Biochemist: The target is an RNA methyltransferase from Pseudomonadota, possibly just one domain.

Target sequence: MCLGIPVQVLECGAHFARCVGRNGEVRIDLSLVGAQPVGSWLLCFLDAAREVIDAERAASINAALNALAAVQSGETDLSAFFADLDREPQLPEFLRTQTS

Starting binder: DKKKFKKDKFFMKVQELMDFIDELFKLLVKRKIDDDDEIEELEEKFKEKQKEFWDEIKEKIDEIEEELSEKLYMDIFVEFIFLLIKFYKKYIKQ

Predicted starting complex, target first:
Amino acid sequence: MCLGIPVQVLECGAHFARCVGRNGEVRIDLSLVGAQPVGSWLLCFLDAAREVIDAERAASINAALNALAAVQSGETDLSAFFADLDREPQLPEFLRTQTS
Amino acid sequence: DKKKFKKDKFFMKVQELMDFIDELFKLLVKRKIDDDDEIEELEEKFKEKQKEFWDEIKEKIDEIEEELSEKLYMDIFVEFIFLLIKFYKKYIKQ
């Protein structure tokens, strides 16, 4: 099972970008998305950018990944993660009926 | 055909994700609860709610002919984590 991670572009070349993610700096293949401005958020699988995402979605994904890591590491008190994840589960935004 | 094959593969990917999330829930339950029967009951309840949520998502994908992307997969992951946290708060945390 492979999960994507959000990374933010620090420096962008033609085919690769130097980015920073939750686990530090990483070199990201841009073949699928093309060159991206410094500060862009990318959703990456296996060090390749698959999609450009906004900061809000990057934050949501990172919060979920942080909670996952805490559970796997044996954390017994998840209270710190609840503040960022304290809402009801809902259908992914793209699948919801839009009003705006 | 190719659309059905891609959808079947995406659904199998999500099933793997659900199995993984179920294992995380087991870890959380076992940290707080020693009674095997109670552990099993909570696991079954969580599996049922996860399946109900997934069934709703699948219906929406079929209904709107959704593009099956890595972004959608990660959105589903995020929502299953919210479900896990909700269950932890309701049944395990004290």

Every structure and binding verdict here comes from prediction rather than measurement.

Would the binder's I85Y variant be preferred over the starting design?

Structural biologist: Binder I85 rests against target F82. No, neither is predicted to bind better, so the start remains the parent. Tyrosine also reaches target L78 and S79, but binder Y88 loses its hydrogen bond to the target T76 backbone. The gains and losses may cancel.

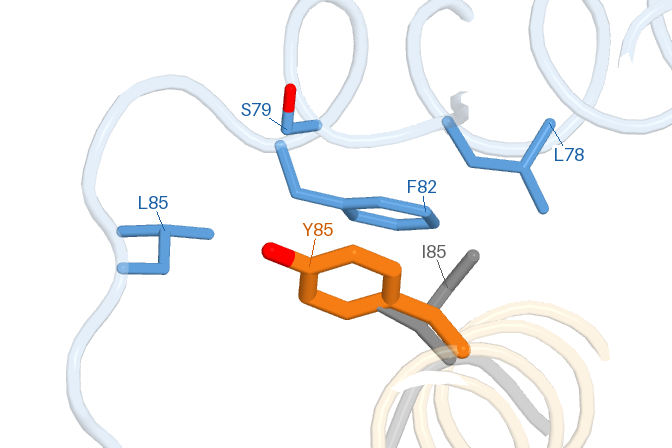
I85Y beside target L78, S79, F82 and L85, with the old side chain gray, the new one orange and target residues blue. Each close-up shows one of several predicted models, with close polar atoms joined by dashes; the text goes by what most predictions agree on, which may be fewer bonds.

Biochemist: Following Y73I and F77G, how does the binder compare with the parent?

Structural biologist: Binder Y73 skims the target's N-terminus and F45, while F77 nestles among target L3, A64, L65 and L68. Predicted binding is worse. Neither replacement keeps a steady contact. Glycine probably leaves that hydrophobic pocket empty and may weaken the third helix, though the two mutations aren't separated.

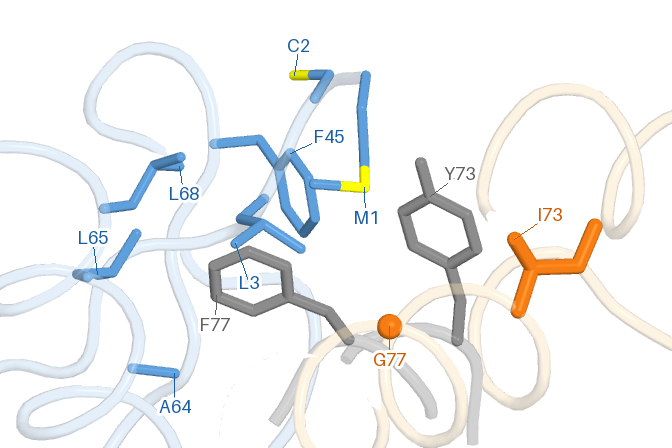
F77G and Y73I with target M1, L3, F45, A64, L65 and L68.

Biochemist: Is the E66K, F77Y variant a tighter or a looser binder?

Structural biologist: Binder E66, in a loop, touches target F94, and F77 occupies that pocket. The prediction is far looser. K66 still touches target F94, but Y77 retains only target L3. The nonpolar pocket may have no place for a hydroxyl, although the charge reversal could contribute.

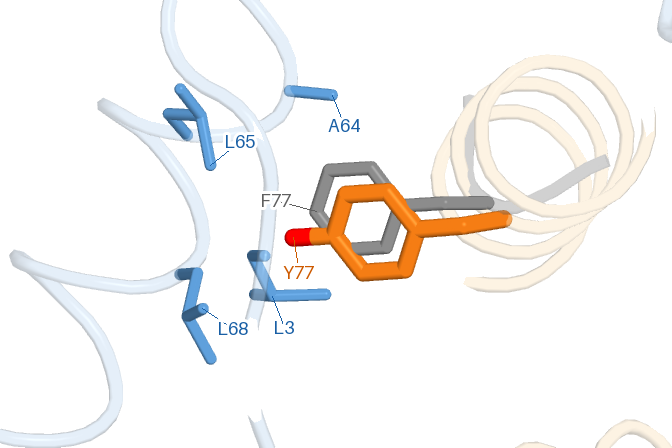
F77Y with target L3, A64, L65 and L68.

Biochemist: Is F77I alone likely to gain or lose affinity?

Structural biologist: It replaces the same ring between target L3, A64, L65 and L68, and is expected to lose affinity. Of those, isoleucine reaches only L3. Hydrophobicity alone seems insufficient: the pocket apparently suits phenylalanine's length and flat shape.

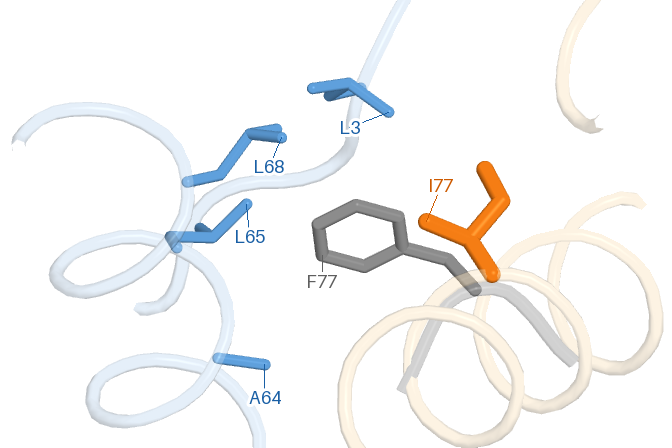
F77I with target L3, A64, L65 and L68.

Biochemist: Would I61V be preferred over the parent?

Structural biologist: Binder I61, in the second helix, touches target L95. No, predicted binding is similar, so the parent stays. Valine keeps that contact, suggesting the extra carbon is dispensable.

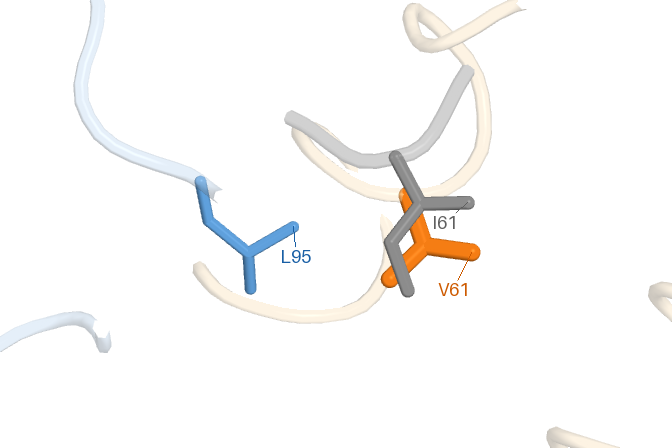
I61V beside target L95.

Biochemist: How does the binder compare after D75E?

Structural biologist: Binder D75, in the third helix, forms a salt bridge with target R57 and touches P92. Modelled binding is comparable, and the mutation isn't kept. Glutamate preserves both interactions, so either length of acid seems to serve.

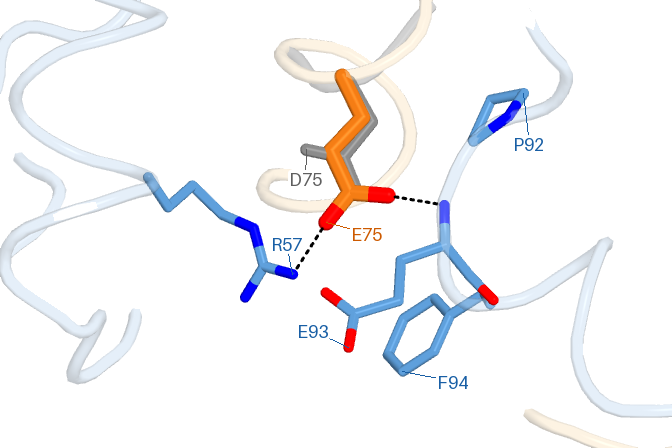
D75E with target R57, P92, E93 and F94.

Biochemist: Does E79L make a tighter or a looser binder?

Structural biologist: Binder E79, also in the third helix, pairs with target R87 and hydrogen-bonds to the target Q90 backbone. The variant is predicted to be tighter and becomes the parent. Leucine only grazes target P89, Q90 and P92, while binder I57 gains target L91 and L95. A nonpolar residue may be cheaper to bury beside this proline-rich loop, but its own contacts don't explain the gain.

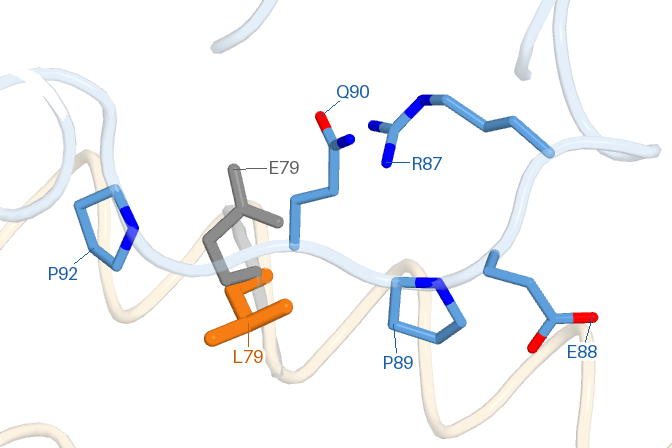
E79L with target R87, E88, P89, Q90 and P92.

Biochemist: Would you expect Y73E with K89E to gain or lose affinity?

Structural biologist: Binder Y73 brushes target M1, C2 and L3, and K89 brushes target L85. A large loss is predicted, with no reliable binding arrangement. Such faint contacts don't account for that. Added negative charge might repel this acidic target, but neither mutation can be singled out.

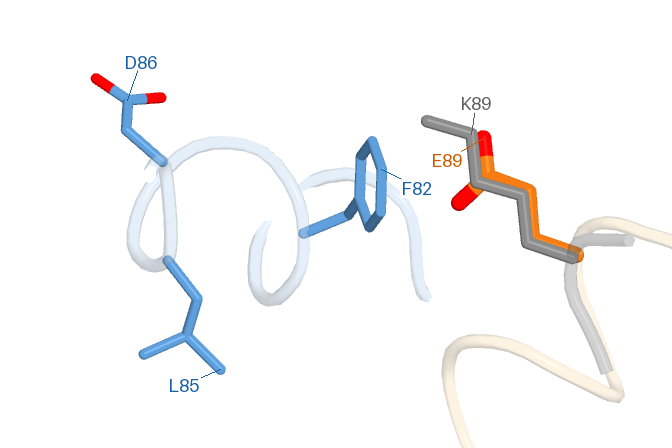
K89E with target F82, L85 and D86.

Biochemist: Would K60D with M74P be preferred for engaging the target?

Structural biologist: Binder K60 lies against target L95, and M74 sits among target L3, G4, L43, F45 and I61. No, the parent is predicted to bind far better, and the variant can't be placed with confidence. Proline plausibly both vacates the pocket and disrupts the third helix, though K60D may share the blame.

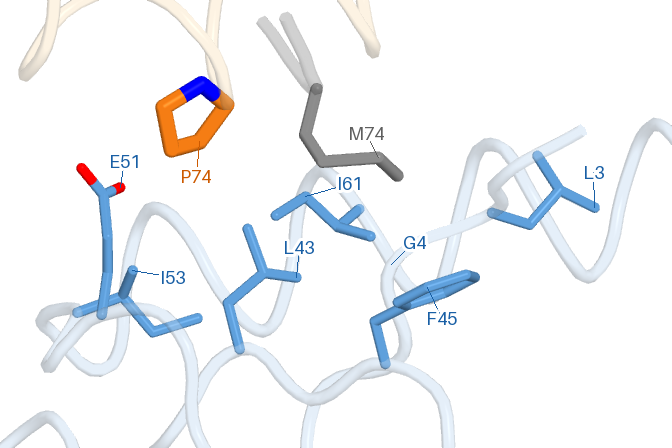
M74P with target L3, G4, L43, F45 and I61.

Biochemist: Following K3E, how does binding compare?

Structural biologist: Binder K3, early in the first helix, has no lasting target contact. Computed binding is comparable, and the parent stays. Glutamate makes no steady contact either, presumably being too distant to matter.

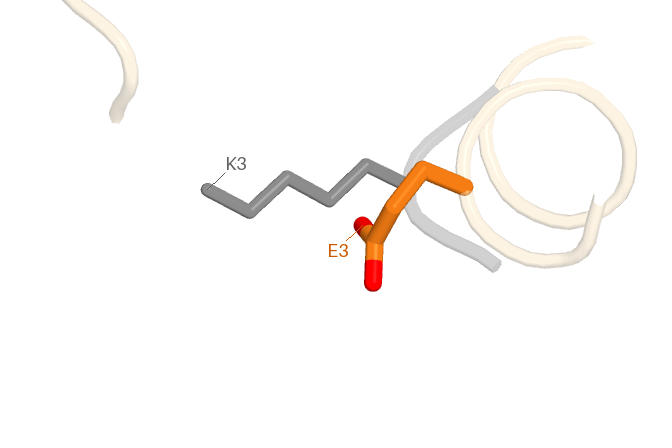
K3E, with no target residue near enough to draw.

Biochemist: Is a variant with L24I, E70K, K71F and I76Y tighter or looser?

Structural biologist: Binder L24 touches target L68 and V71, and I76 grazes target P92. Binder E70 and K71 form salt bridges with target R50 and E51 respectively, and both make backbone hydrogen bonds to target E51. Looser, by prediction. I24 keeps its contacts, K70 and Y76 have no steady ones, and F71 meets target F94 instead. Losing the polar links to the target strand is a plausible cause, though these mutations aren't tested separately.

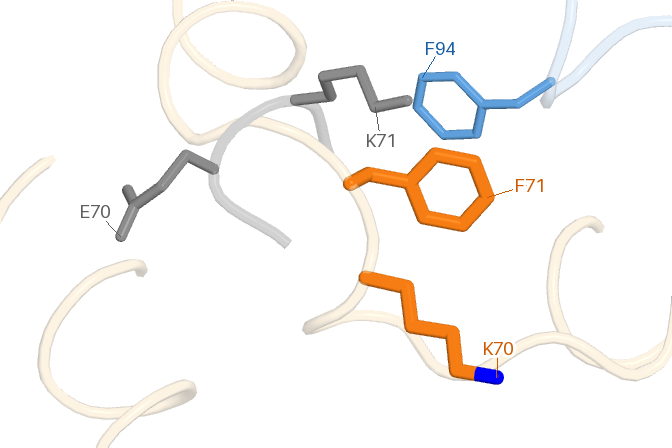
K71F and E70K with target F94, the old binder overlaid on the new pose.

Biochemist: Is R31L with K71A likely to gain or lose affinity?

Structural biologist: Binder R31, in the first helix, hydrogen-bonds to the backbone of target V71 and E75. Binder K71 pairs with target E51 but lies near the positive target R57. A gain is predicted, making this the parent. L31 rests on target G74 and T76, while A71 keeps the backbone bond to target E51 and touches R57. Relieved repulsion may help, as may leucine's packing; the credit can't be divided.

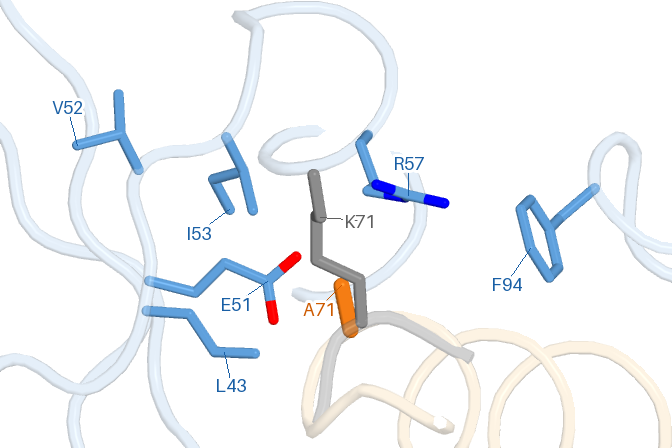
K71A with target L43, E51, I53, R57 and F94.

Biochemist: Would L24W, L28V, L31H and K60W together be preferred over that parent?

Structural biologist: Binder L24, L28 and L31 line up along target L68, V71, G74, T76 and L78, and binder K60 touches target L95. No, the parent is predicted to bind better. W24 adds target Q72, H31 loses target G74, and V28 and W60 keep their partners. The binder's second helix also loses contacts with target P89 and L91, so the added bulk may shift the fit.

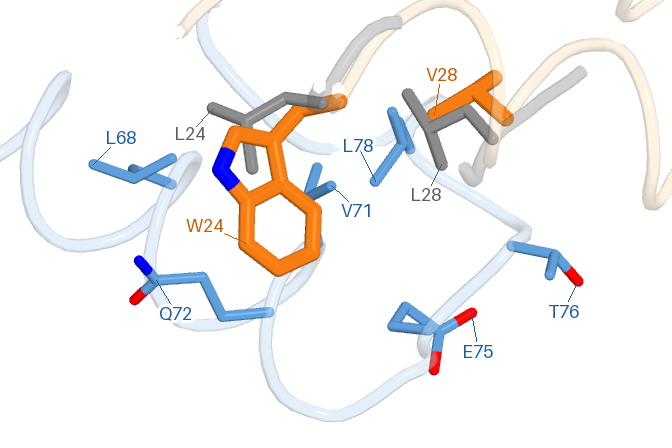
L24W and L28V with target L68, V71, Q72 and L78.

Biochemist: How does the binder compare following F20M?

Structural biologist: Binder F20, in the first helix, touches target M1 and L68. Predicted binding is comparable, so the parent stays. Methionine reaches both, suggesting this spot doesn't require an aromatic ring.

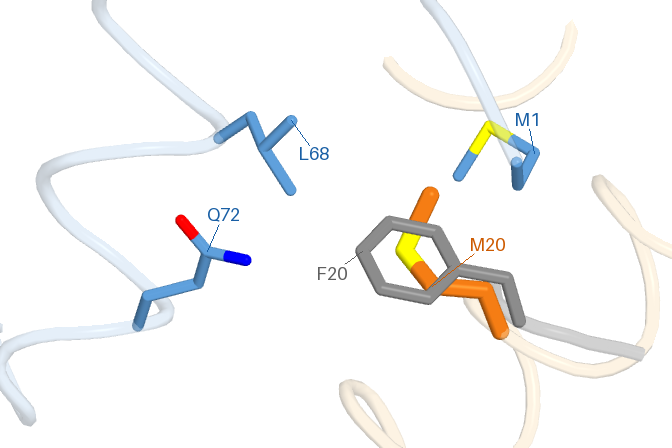
F20M with target M1, L68 and Q72.

Biochemist: Tighter or looser with I64L, E70R, M74E and L79N?

Structural biologist: Binder I64 touches target F94, E70 pairs with target R50, M74 fills its pocket, and L79 now touches target P89. Far looser is the prediction, with no trustworthy pose to read contacts from. Burying an acid at position 74 and facing target R50 with arginine both look costly, but this round isolates neither.

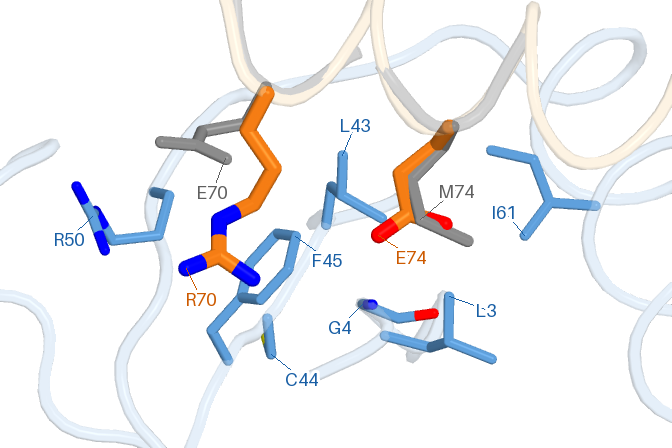
M74E and E70R overlaid on the earlier design's pose, with target L3, L43, F45, R50 and I61.

Biochemist: Should L17M, F82K, L83F and K86Y together gain or lose affinity?

Structural biologist: Binder L17 touches target M1. Binder F82 meets the target's own F82, L85, R87 and P89; L83 grazes target P89; and K86 hydrogen-bonds to the backbone of target L85 and R87. The variant is expected to gain affinity and becomes the parent.

M17 keeps target M1, and K82 still meets target F82, L85 and P89. F83 lies against target E88 and P89, and Y86 against target L85, R87 and E88. Binder K49 gains a salt bridge to target E88. Better coverage of this loop may explain the gain, which belongs to the whole set.

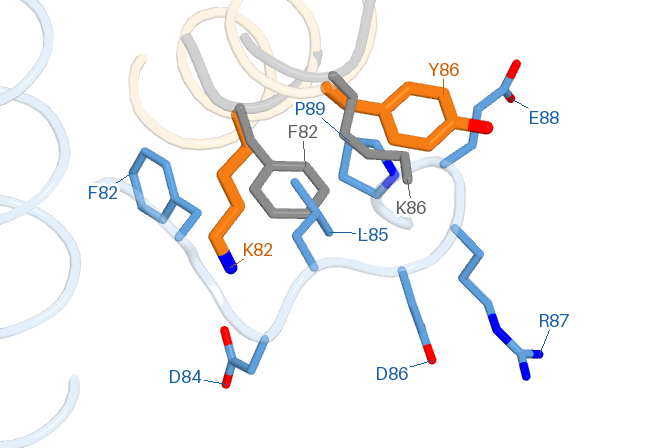
F82K and K86Y with target F82, L85, R87, E88 and P89.

Biochemist: Would F5Y be preferred over the parent?

Structural biologist: Binder F5, in the first helix, makes no persistent target contact. No, neither is predicted to bind better, and the parent stays. Tyrosine also sits clear of the target, so its hydroxyl probably has nothing to offer.

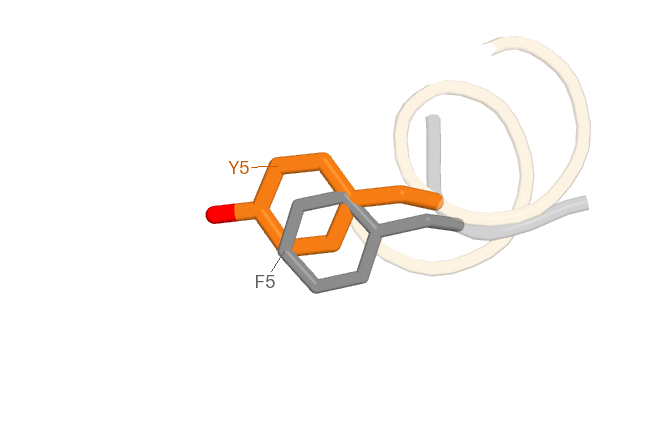
F5Y, with no target residue near enough to draw.

Biochemist: Following F77S, L79M, K82F and I85M, how does binding compare?

Structural biologist: Binder F77 fills its pocket, and L79 touches target P89 and L91. K82 meets target F82, L85 and P89, and I85 meets target A67, L78, F81 and F82. Predicted binding is far worse. M79 touches target Q90 and L91, binder F82 adds target D84, and M85 trades target F81 for V71 and L85. But S77 merely skims target L3, and binder L31 loses its contacts. The vacated pocket is the likeliest cause, consistent with the other rounds at position 77, though it isn't isolated here.

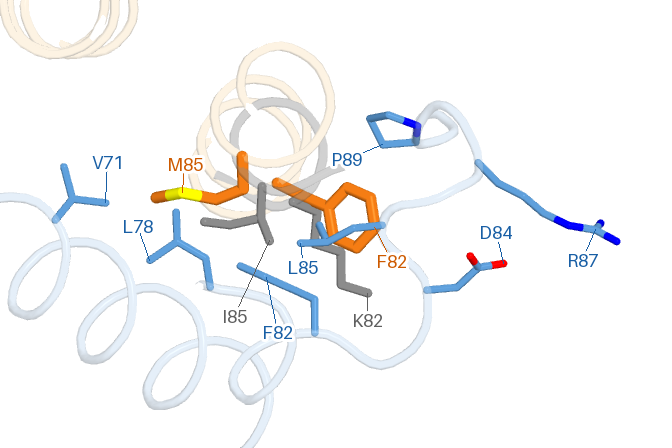
I85M and K82F with target V71, L78, F82, D84, L85 and P89.

Biochemist: Which design comes out best overall?

Structural biologist: The one carrying E79L, then R31L and K71A, then L17M, F82K, L83F and K86Y. It is predicted to bind far better than the start, with a confidently modelled interface.

Its sequence: DKKKFKKDKFFMKVQEMMDFIDELFKLLVKLKIDDDDEIEELEEKFKEKQKEFWDEIKEKIDEIEEELSEALYMDIFVLFIKFLIYFYKKYIKQ

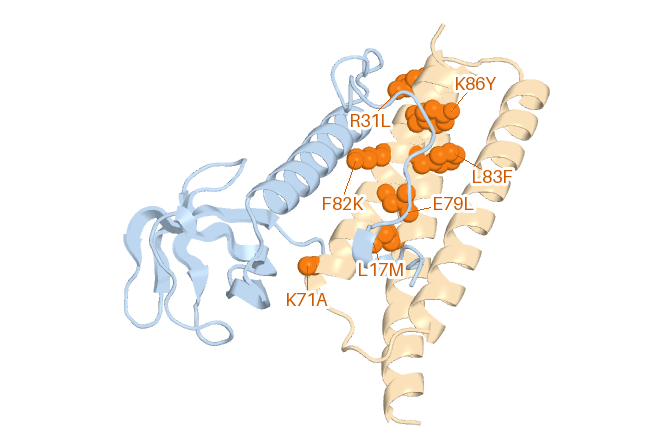
The whole final complex, with the target pale blue, the binder pale orange and side chains that differ from the start as orange spheres.

Biochemist: What does this target want from a binder?

Structural biologist: The predictions favor a third helix with two hydrophobic anchors: phenylalanine at binder position 77, against target L3, A64, L65 and L68, and methionine at 74, against target L3, L43, F45 and I61. Beside them, they favor acids at 70 and 75 facing target R50 and R57, with aspartate or glutamate serving at 75. Alanine at 71 suffices for the backbone bond to target E51.

In the best design, nonpolar binder residues at 17, 20, 24, 28 and 31 cover target M1 and the stretch from L68 to L78, with binder I85 alongside. The target loop from L85 to L95 is met by leucine at binder position 79, aromatics at 83 and 86, and the second helix, where K49 pairs with target E88. Apart from L79, the retained mutations are supported only in groups.

The predictions argue against replacing F77, even with another hydrophobic residue such as isoleucine. Less directly, they disfavor proline or an acid at 74, a positive charge at 70, acids at both 73 and 89, and the combination carrying tryptophans at 24 and 60. Conservative swaps at 20 and 61, and the distant mutations at 3 and 5, leave predicted binding about where it is.